# Fitting a helical minibinder to a DUF5673 protein

The target is a DUF5673 domain-containing protein from Eubacteriales, and the sequence here may be just one domain. The site spans a largely greasy helix, a group of strands, and the loops and helical stretch nearby. An 85-residue minibinder meets it with two helices.

Target sequence: MNPRIKRIFNGIIAILTVGMILKVSYELKWIDIFLGILKIETKDKSVQKISFKTLSFVSKADHEIDFLIEMKSMGWHFLKHYGRGMIFEKEGYEILISKRTYFNKYAFYEVTTKEIFDVI

Starting binder: LLLFFYFYALAEIMVLREKIEQKRLVIRFYRDKVRELERRGSPGSRRRVRRIRRIIRRYERELRKHERELEFYIRRARILAIILQ

Folding the sequences together gives this model.
Amino acid sequence: MNPRIKRIFNGIIAILTVGMILKVSYELKWIDIFLGILKIETKDKSVQKISFKTLSFVSKADHEIDFLIEMKSMGWHFLKHYGRGMIFEKEGYEILISKRTYFNKYAFYEVTTKEIFDVI
Amino acid sequence: LLLFFYFYALAEIMVLREKIEQKRLVIRFYRDKVRELERRGSPGSRRRVRRIRRIIRRYERELRKHERELEFYIRRARILAIILQ
Repeated sequence: MNPRIKRIFNGIIAILTVGMILKVSYELKWIDIFLGILKIETKDKSVQKISFKTLSFVSKADHEIDFLIEMKSMGWHFLKHYGRGMIFEKEGYEILISKRTYFNKYAFYEVTTKEIFDVI
Repeated sequence: LLLFFYFYALAEIMVLREKIEQKRLVIRFYRDKVRELERRGSPGSRRRVRRIRRIIRRYERELRKHERELEFYIRRARILAIILQ
């Protein structure tokens, strides 16, 4: 087998693998979650906001109370758990925040309701 | 090459399951809001219910699309697993 052909074939497989990893990372927001985990571990934080455009946070899985405190500081009051999600209220507006747990150690919180509606 | 396609199918299954679960949660949330508004019967609630029902229909269409894609990749992964041992 020609060494150049073998090198090109290996390069194509590497590019496809990187592309797959990037696609999955983008769709599951793994980059933002990893950076948040890094900040928690290096800065000894309990909750870290990981997006400026959306309401997204990472915390240690057993530090949900600290996430609730952070949300309250922004004016969002916790109402109840809702499946794997959480319902918060601010000035009559309700939002649904989803929770995902990674490695049984870290929780990722993300707003899932982009449409604002009046409960009243 | 076949091994790559197998792992790609597994990756798509993982992504699609997360998308499906999230959409099911949002649809349930909006359905509960519709039931609450219909129970209250407050002024303007019919307009709000119609708006929310349009959102639910859009999410249901997207959910069905994701479910079809998931079935496709599950089937592909099973076939490739047989071929690869």

Every structure and binding change below is a computed prediction, with nothing measured at the bench. Each mutant is built on the best binder so far, called the template.

## The middle of the first helix

Binder Gln22 rests on target Thr112, and binder Leu25 on target Tyr82 and Leu96. Do p.Gln22Asn and p.Leu25Phe together improve complementarity?

No, predicted binding is about the same, and neither is kept. Asn22 hydrogen-bonds to target Arg84 and Arg100, and Phe25 adds packing against target Arg84 and Gly85. Binder Glu18 loses its salt bridge to that same Arg84, possibly offsetting the gains.

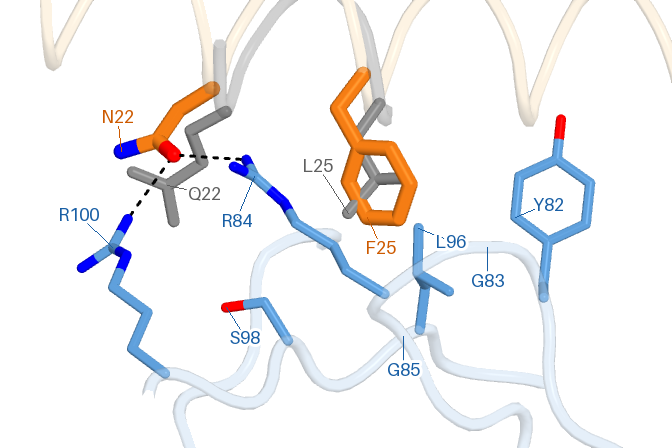
Substitutions p.Gln22Asn and p.Leu25Phe, with old side chains gray, new ones orange, and target residues including Tyr82, Arg84 and Arg100 blue. Dashes in these pictures mark polar contacts in a single prediction; some don't hold up in repeat predictions, and the text doesn't count them.

## Where both helices meet the strands and loops

On the binder's second helix, Arg48 hydrogen-bonds to the backbone of target Ile120, while Arg51 grazes target Phe117. What happens to affinity with p.Arg48Phe and p.Arg51Val?

Predicted affinity rises sharply, making this the template. Phe48 lies against target Tyr93 and Glu94, and Val51 against target Tyr93 and Ile116. Nonpolar side chains probably cover this patch better than flexible, charged arginines, though the credit belongs to the pair.

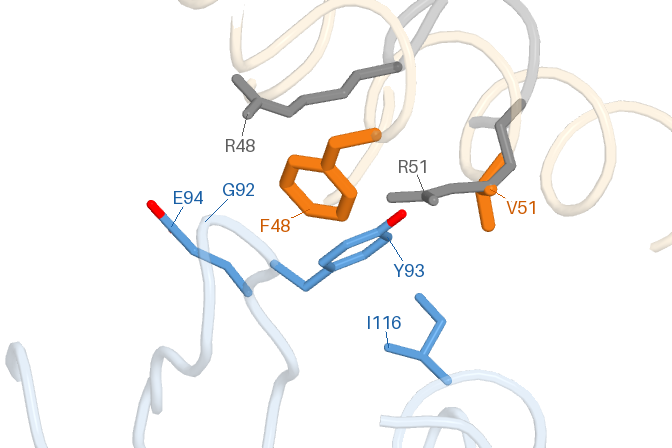
Substitutions p.Arg48Phe and p.Arg51Val near target Tyr93, Glu94 and Ile116, with the old binder overlaid on the new pose.

Binder Leu25 now contacts only target Leu96. Does p.Leu25Phe alone leave binding unchanged?

No, modelled binding goes up, and the substitution is carried forward. The ring spans target Tyr82, Arg84, Gly85 and Leu96, while binder Asp32 gains a hydrogen bond to target Tyr82. The broader coverage may help, although its value seems to depend on the surrounding design.

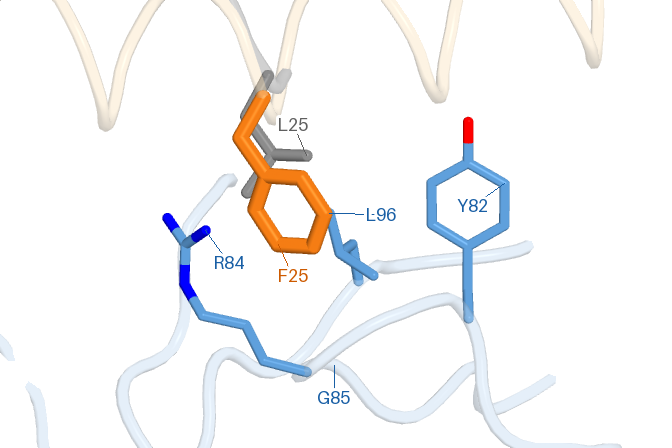
Substitution p.Leu25Phe among target Tyr82, Arg84, Gly85 and Leu96.

Binder Tyr30 both leans on and hydrogen-bonds to target Thr113. Would p.Tyr30Leu count as affinity maturation?

No, it erodes predicted affinity, so tyrosine stays. Leucine hardly reaches the threonine and has no hydroxyl to offer it. Binder Val51 and Ile55 also lose packing against target Ile116 and Glu115, respectively, which may add to the cost.

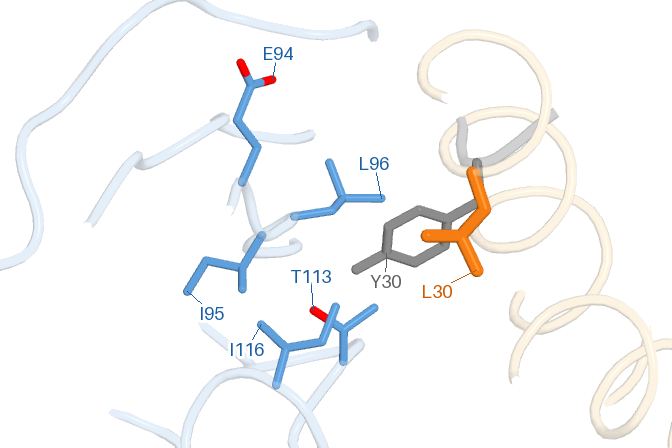
Substitution p.Tyr30Leu beside target Glu94, Thr113 and Ile116.

Binder Gln22 hydrogen-bonds to target Arg84. Does p.Gln22Asn by itself improve the fit?

No, computed binding is essentially unchanged, and the template stands. The shorter amide bonds to both Arg84 and Arg100 of the target, but polar contacts compete with water and may bring little net reward.

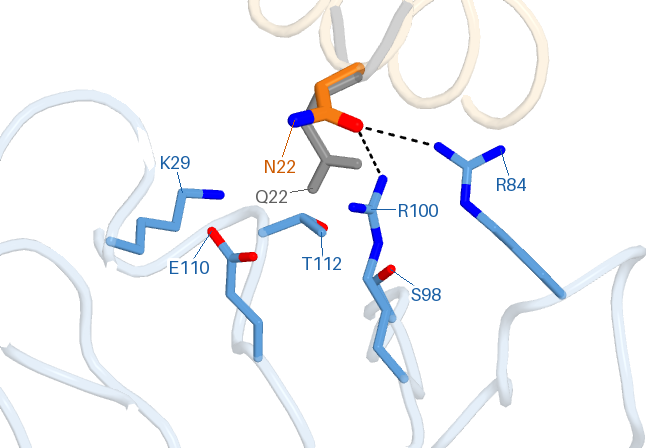
Substitution p.Gln22Asn near target Arg84 and Arg100.

Binder Phe48 covers target Tyr93 and Glu94. How does affinity respond to p.Phe48Val?

It is predicted to fall, so phenylalanine remains. Valine retains only target Tyr93, and binder Val51 loses touch with target Ile116. Being nonpolar is apparently not enough here, and the ring's reach probably matters.

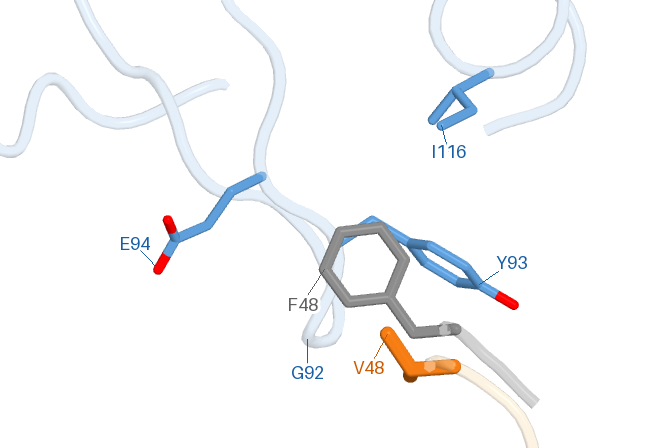
Substitution p.Phe48Val beside target Gly92, Tyr93 and Glu94.

Binder Ile52 has no consistent contact with the target. Does p.Ile52Tyr leave binding where it is?

No, predicted binding strengthens, and this mutant becomes the template. Tyr52 hydrogen-bonds to the backbone of target Glu94 and settles against target Ile116. A longer side chain with a polar tip seems to bridge a gap that isoleucine cannot.

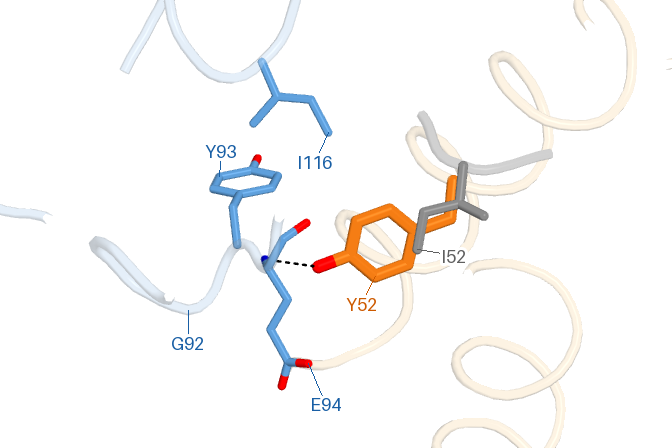
Substitution p.Ile52Tyr near target Tyr93, Glu94 and Ile116.

Binder Gln22 now only skims target Arg84, Ser98, Glu110 and Thr112. Would p.Gln22Asn mature affinity in this setting?

No, expected affinity stays flat, and glutamine is retained. Asparagine again hydrogen-bonds to target Arg84 and Arg100, a reminder that a tidier contact need not make a better design.

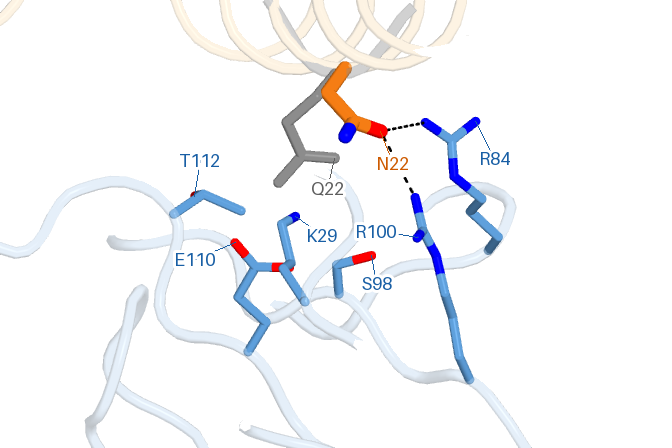
Substitution p.Gln22Asn among target Arg84, Ser98, Arg100 and Glu110.

Binder Phe29 nestles among target Tyr82, Ile87, Ile95 and Leu96, while binder Tyr52 engages target Glu94 and Ile116. Do p.Phe29Lys and p.Tyr52Asp improve complementarity?

No, modelled binding is far worse, and both are dropped. Lys29 forms a salt bridge with target Glu94 but loses target Ile95. Asp52 trades the tyrosine's partners for target Tyr93. Placing charges against greasy surfaces is probably costly, though the two effects cannot be separated.

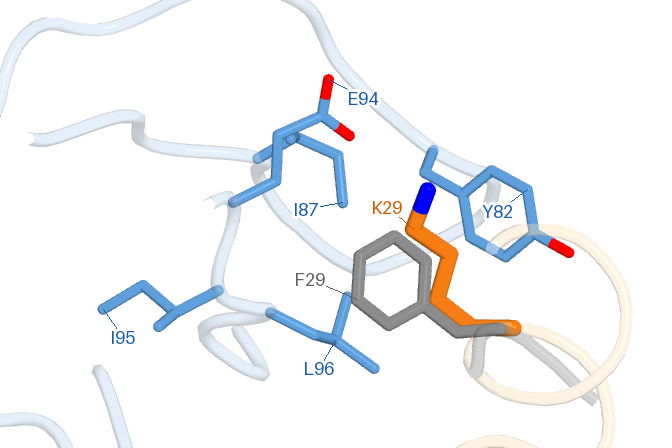
Substitution p.Phe29Lys among target Tyr82, Ile87, Glu94, Ile95 and Leu96.

What happens to affinity when binder Phe29, in that same nonpolar cluster, undergoes the milder p.Phe29Leu?

Computed affinity falls, so the ring stays. Leucine keeps target Tyr82, Ile87 and Leu96 but, like lysine, misses Ile95. The cluster seems to need phenylalanine's fuller shape.

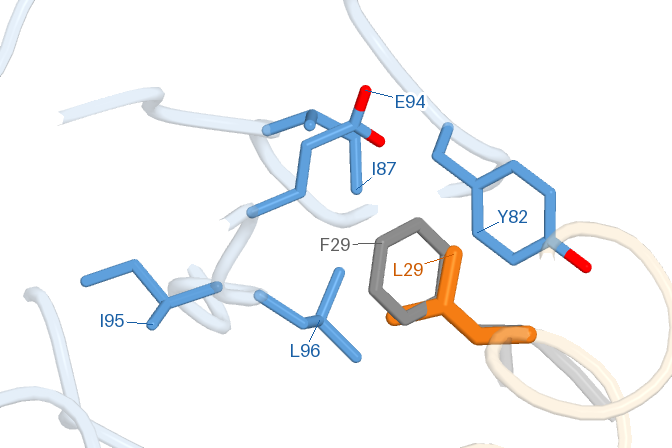
Substitution p.Phe29Leu beside target Tyr82, Ile87, Ile95 and Leu96.

Binder Gln22 still sits loosely near target Arg84, Ser98, Glu110 and Thr112. Does p.Gln22Met leave binding unchanged?

Yes, the prediction is much the same, and the template stands. Methionine rests on target Ser98, yet this position appears indifferent to whether an amide or a greasy chain fills it.

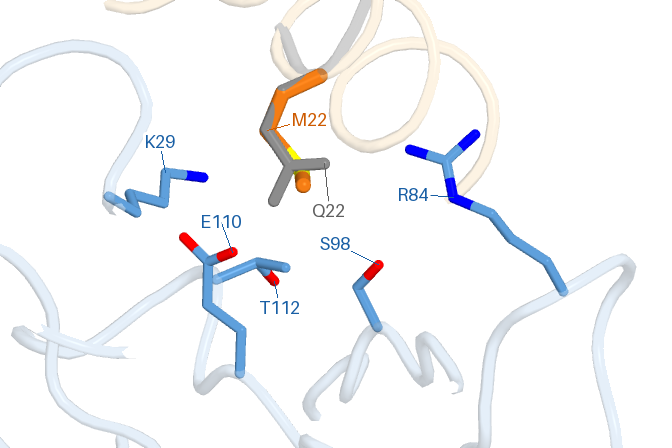
Substitution p.Gln22Met near target Arg84, Ser98 and Thr112.

## The target's helices and the flanking contacts

Binder Tyr8 lies on target Met20, and binder Ile55 on target Thr113, Glu115 and Ile116. Would p.Tyr8Phe with p.Ile55Thr mature affinity?

No, predicted affinity drops steeply, and the pair is discarded. Phe8 still meets target Met20, whereas Thr55 holds only target Thr113. Lost packing around the smaller, polar threonine is a plausible cause, but neither substitution is tested alone.

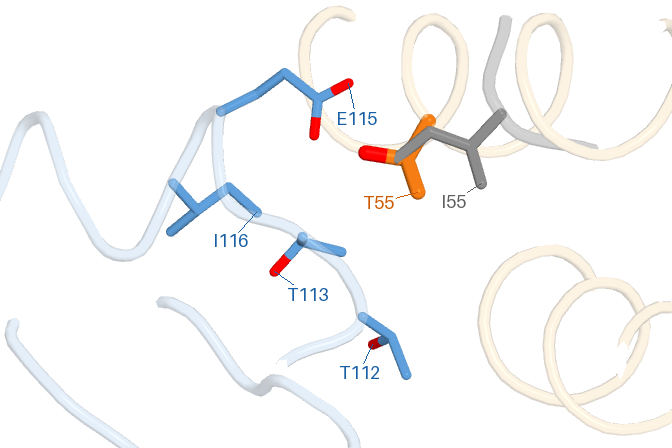
Substitution p.Ile55Thr beside target Thr113, Glu115 and Ile116.

Binder Val15 tucks against target Glu27 and Leu28. Does p.Val15Lys make a better match?

No, computed binding is much weaker, and valine stays. Lys15 pairs with target Glu27, but loses target Leu28 and approaches the positive target Lys23. Binder Lys19 also loses its own bridge to that glutamate, so the new charge seems to upset an existing network.

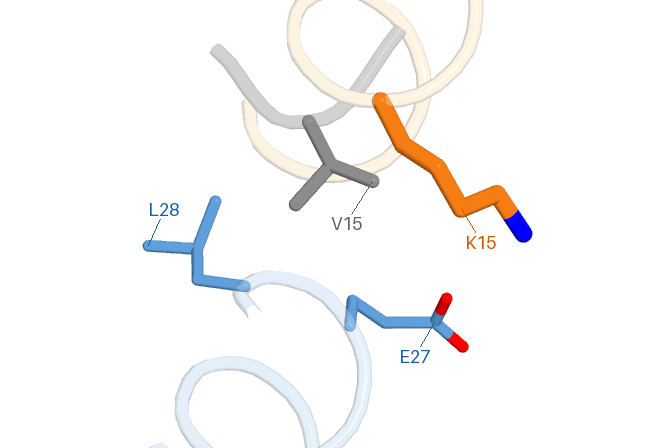
Substitution p.Val15Lys next to target Glu27 and Leu28.

Binder Arg28 only brushes target Tyr82. What does p.Arg28Lys do to affinity?

Modelled affinity holds steady, and the substitution is not kept. Lysine offers the same charge and the same glancing contact, so the target probably sees little difference.

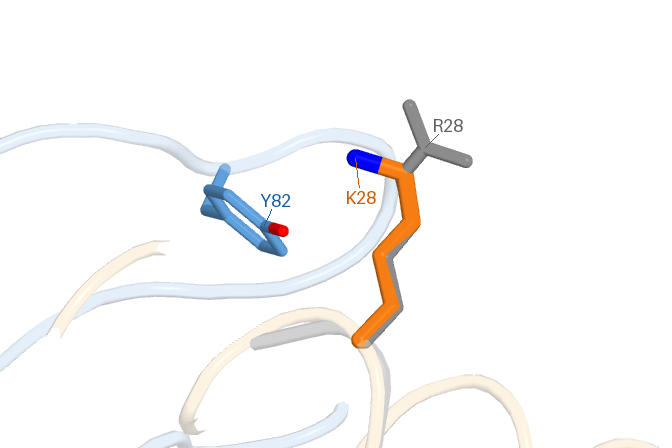
Substitution p.Arg28Lys beside target Tyr82.

Binder Glu21 forms a salt bridge with target Arg84. Is binding unchanged by p.Glu21Asp?

Yes, predicted binding is about level, and the template stands. Aspartate preserves the bridge, suggesting that the flexible arginine accommodates either acid.

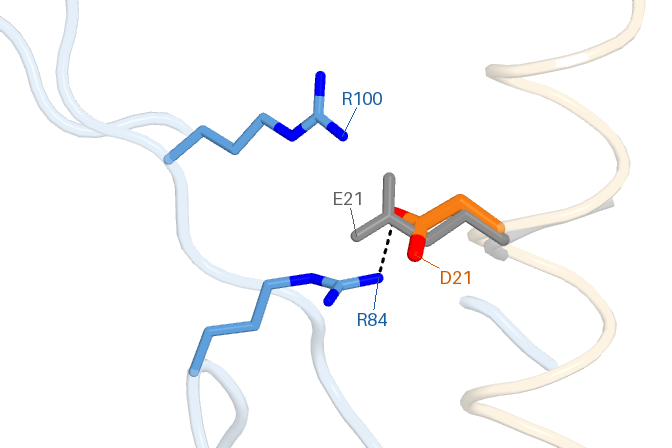
Substitution p.Glu21Asp near target Arg84 and Arg100.

Back at binder Val15, against target Glu27 and Leu28, would p.Val15Tyr be an affinity-maturing change?

No, expected affinity erodes badly, and valine is retained. Like lysine, tyrosine loses target Leu28, and the bridge from binder Lys19 to target Glu27 disappears. Since tyrosine is uncharged, excess size is the likelier shared problem.

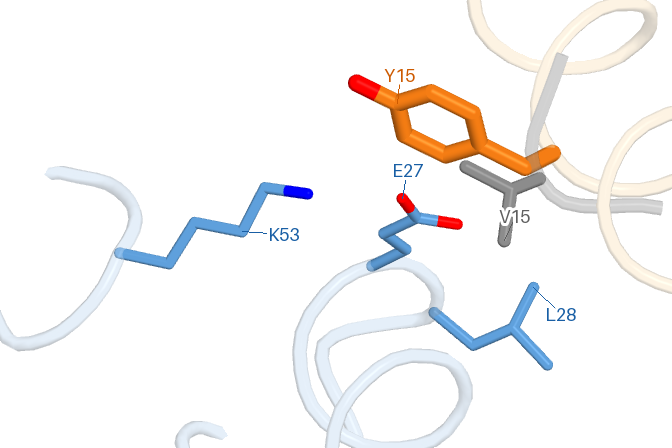
Substitution p.Val15Tyr near target Glu27, Leu28 and Lys53.

Binder Arg58 makes a salt bridge to target Glu115. Does p.Arg58His improve complementarity?

No, modelled binding hardly moves, and arginine stays. Histidine gives up the bridge and only just reaches the glutamate, which suggests that this charge pair contributes little.

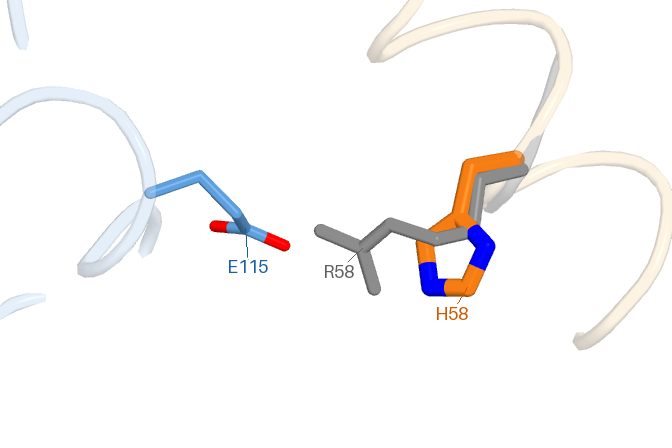
Substitution p.Arg58His beside target Glu115.

Binder Ala11 makes faint contact with target Val24. What happens to affinity with p.Ala11Val?

Predicted affinity falls, so alanine remains. Valine does press against target Val24, while binder Phe4 loses target Thr17. That loss also appears in neutral mutants, so the contacts do not explain this result.

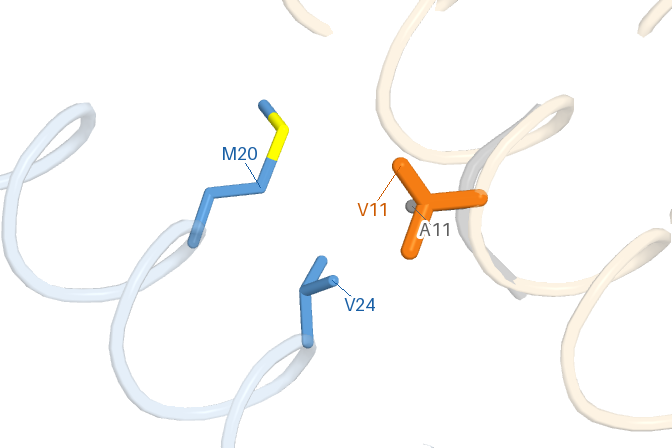
Substitution p.Ala11Val near target Met20 and Val24.

Binder Phe25 spreads over target Tyr82, Arg84, Gly85 and Leu96. Does p.Phe25Ile leave binding unchanged?

Yes, computed binding is about the same, and the template stands. Isoleucine keeps only a light touch on target Leu96. New hydrogen bonds from binder Gln22 to target Lys29 and Glu110 might compensate, or the ring may matter less in this template.

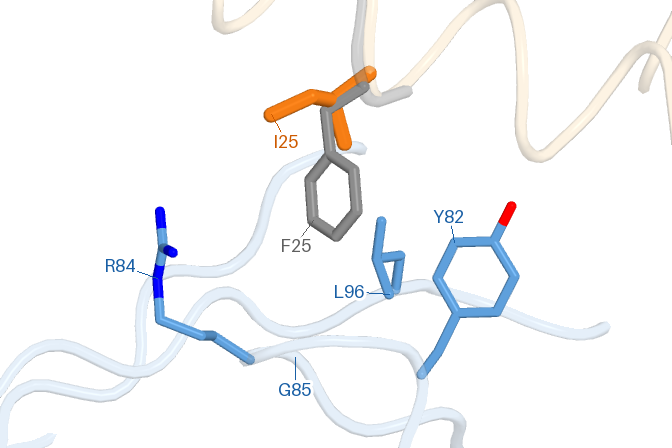
Substitution p.Phe25Ile among target Tyr82, Arg84, Gly85 and Leu96.

## The whole interface

The best design carries p.Leu25Phe, p.Arg48Phe, p.Arg51Val and p.Ile52Tyr. Its interface is confidently modelled, and its predicted binding is far better than the starting binder's.

Final binder: LLLFFYFYALAEIMVLREKIEQKRFVIRFYRDKVRELERRGSPGSRRFVRVYRRIIRRYERELRKHERELEFYIRRARILAIILQ

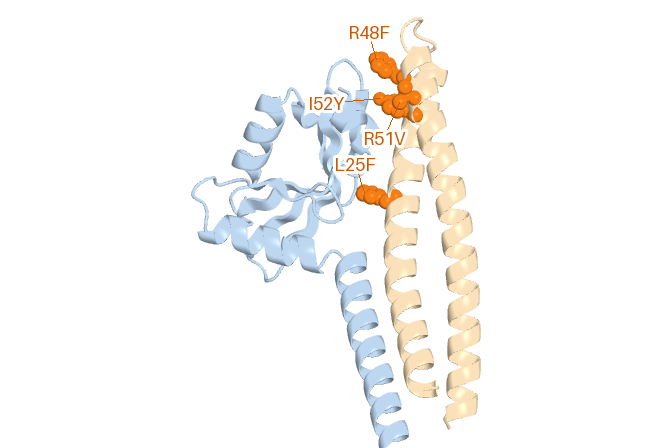
The final complex, with the target pale blue, the binder pale orange, and side chains that differ from the start as orange spheres.

The predictions favor aromatic and nonpolar coverage of the target's strands and its Ile116. On the binder's second helix, that means phenylalanine at 48, introduced alongside valine at 51, and a tyrosine at 52 that reaches the target backbone. Isoleucine at 55 is probably worth preserving too.

On the binder's first helix, they favor phenylalanine at 29 to fill the nonpolar cluster and tyrosine at 30 to hydrogen-bond with target Thr113. Phenylalanine at binder position 25 helps in one setting but appears replaceable. The substitutions tried at binder positions 21, 22, 28 and 58 make little difference.

Against the target helix bearing Val24 and Leu28, the predictions prefer small binder residues, alanine at 11 and valine at 15. They argue against adding bulk there, shrinking the rings at binder positions 29, 30 and 48, or trading nonpolar packing for a new salt bridge.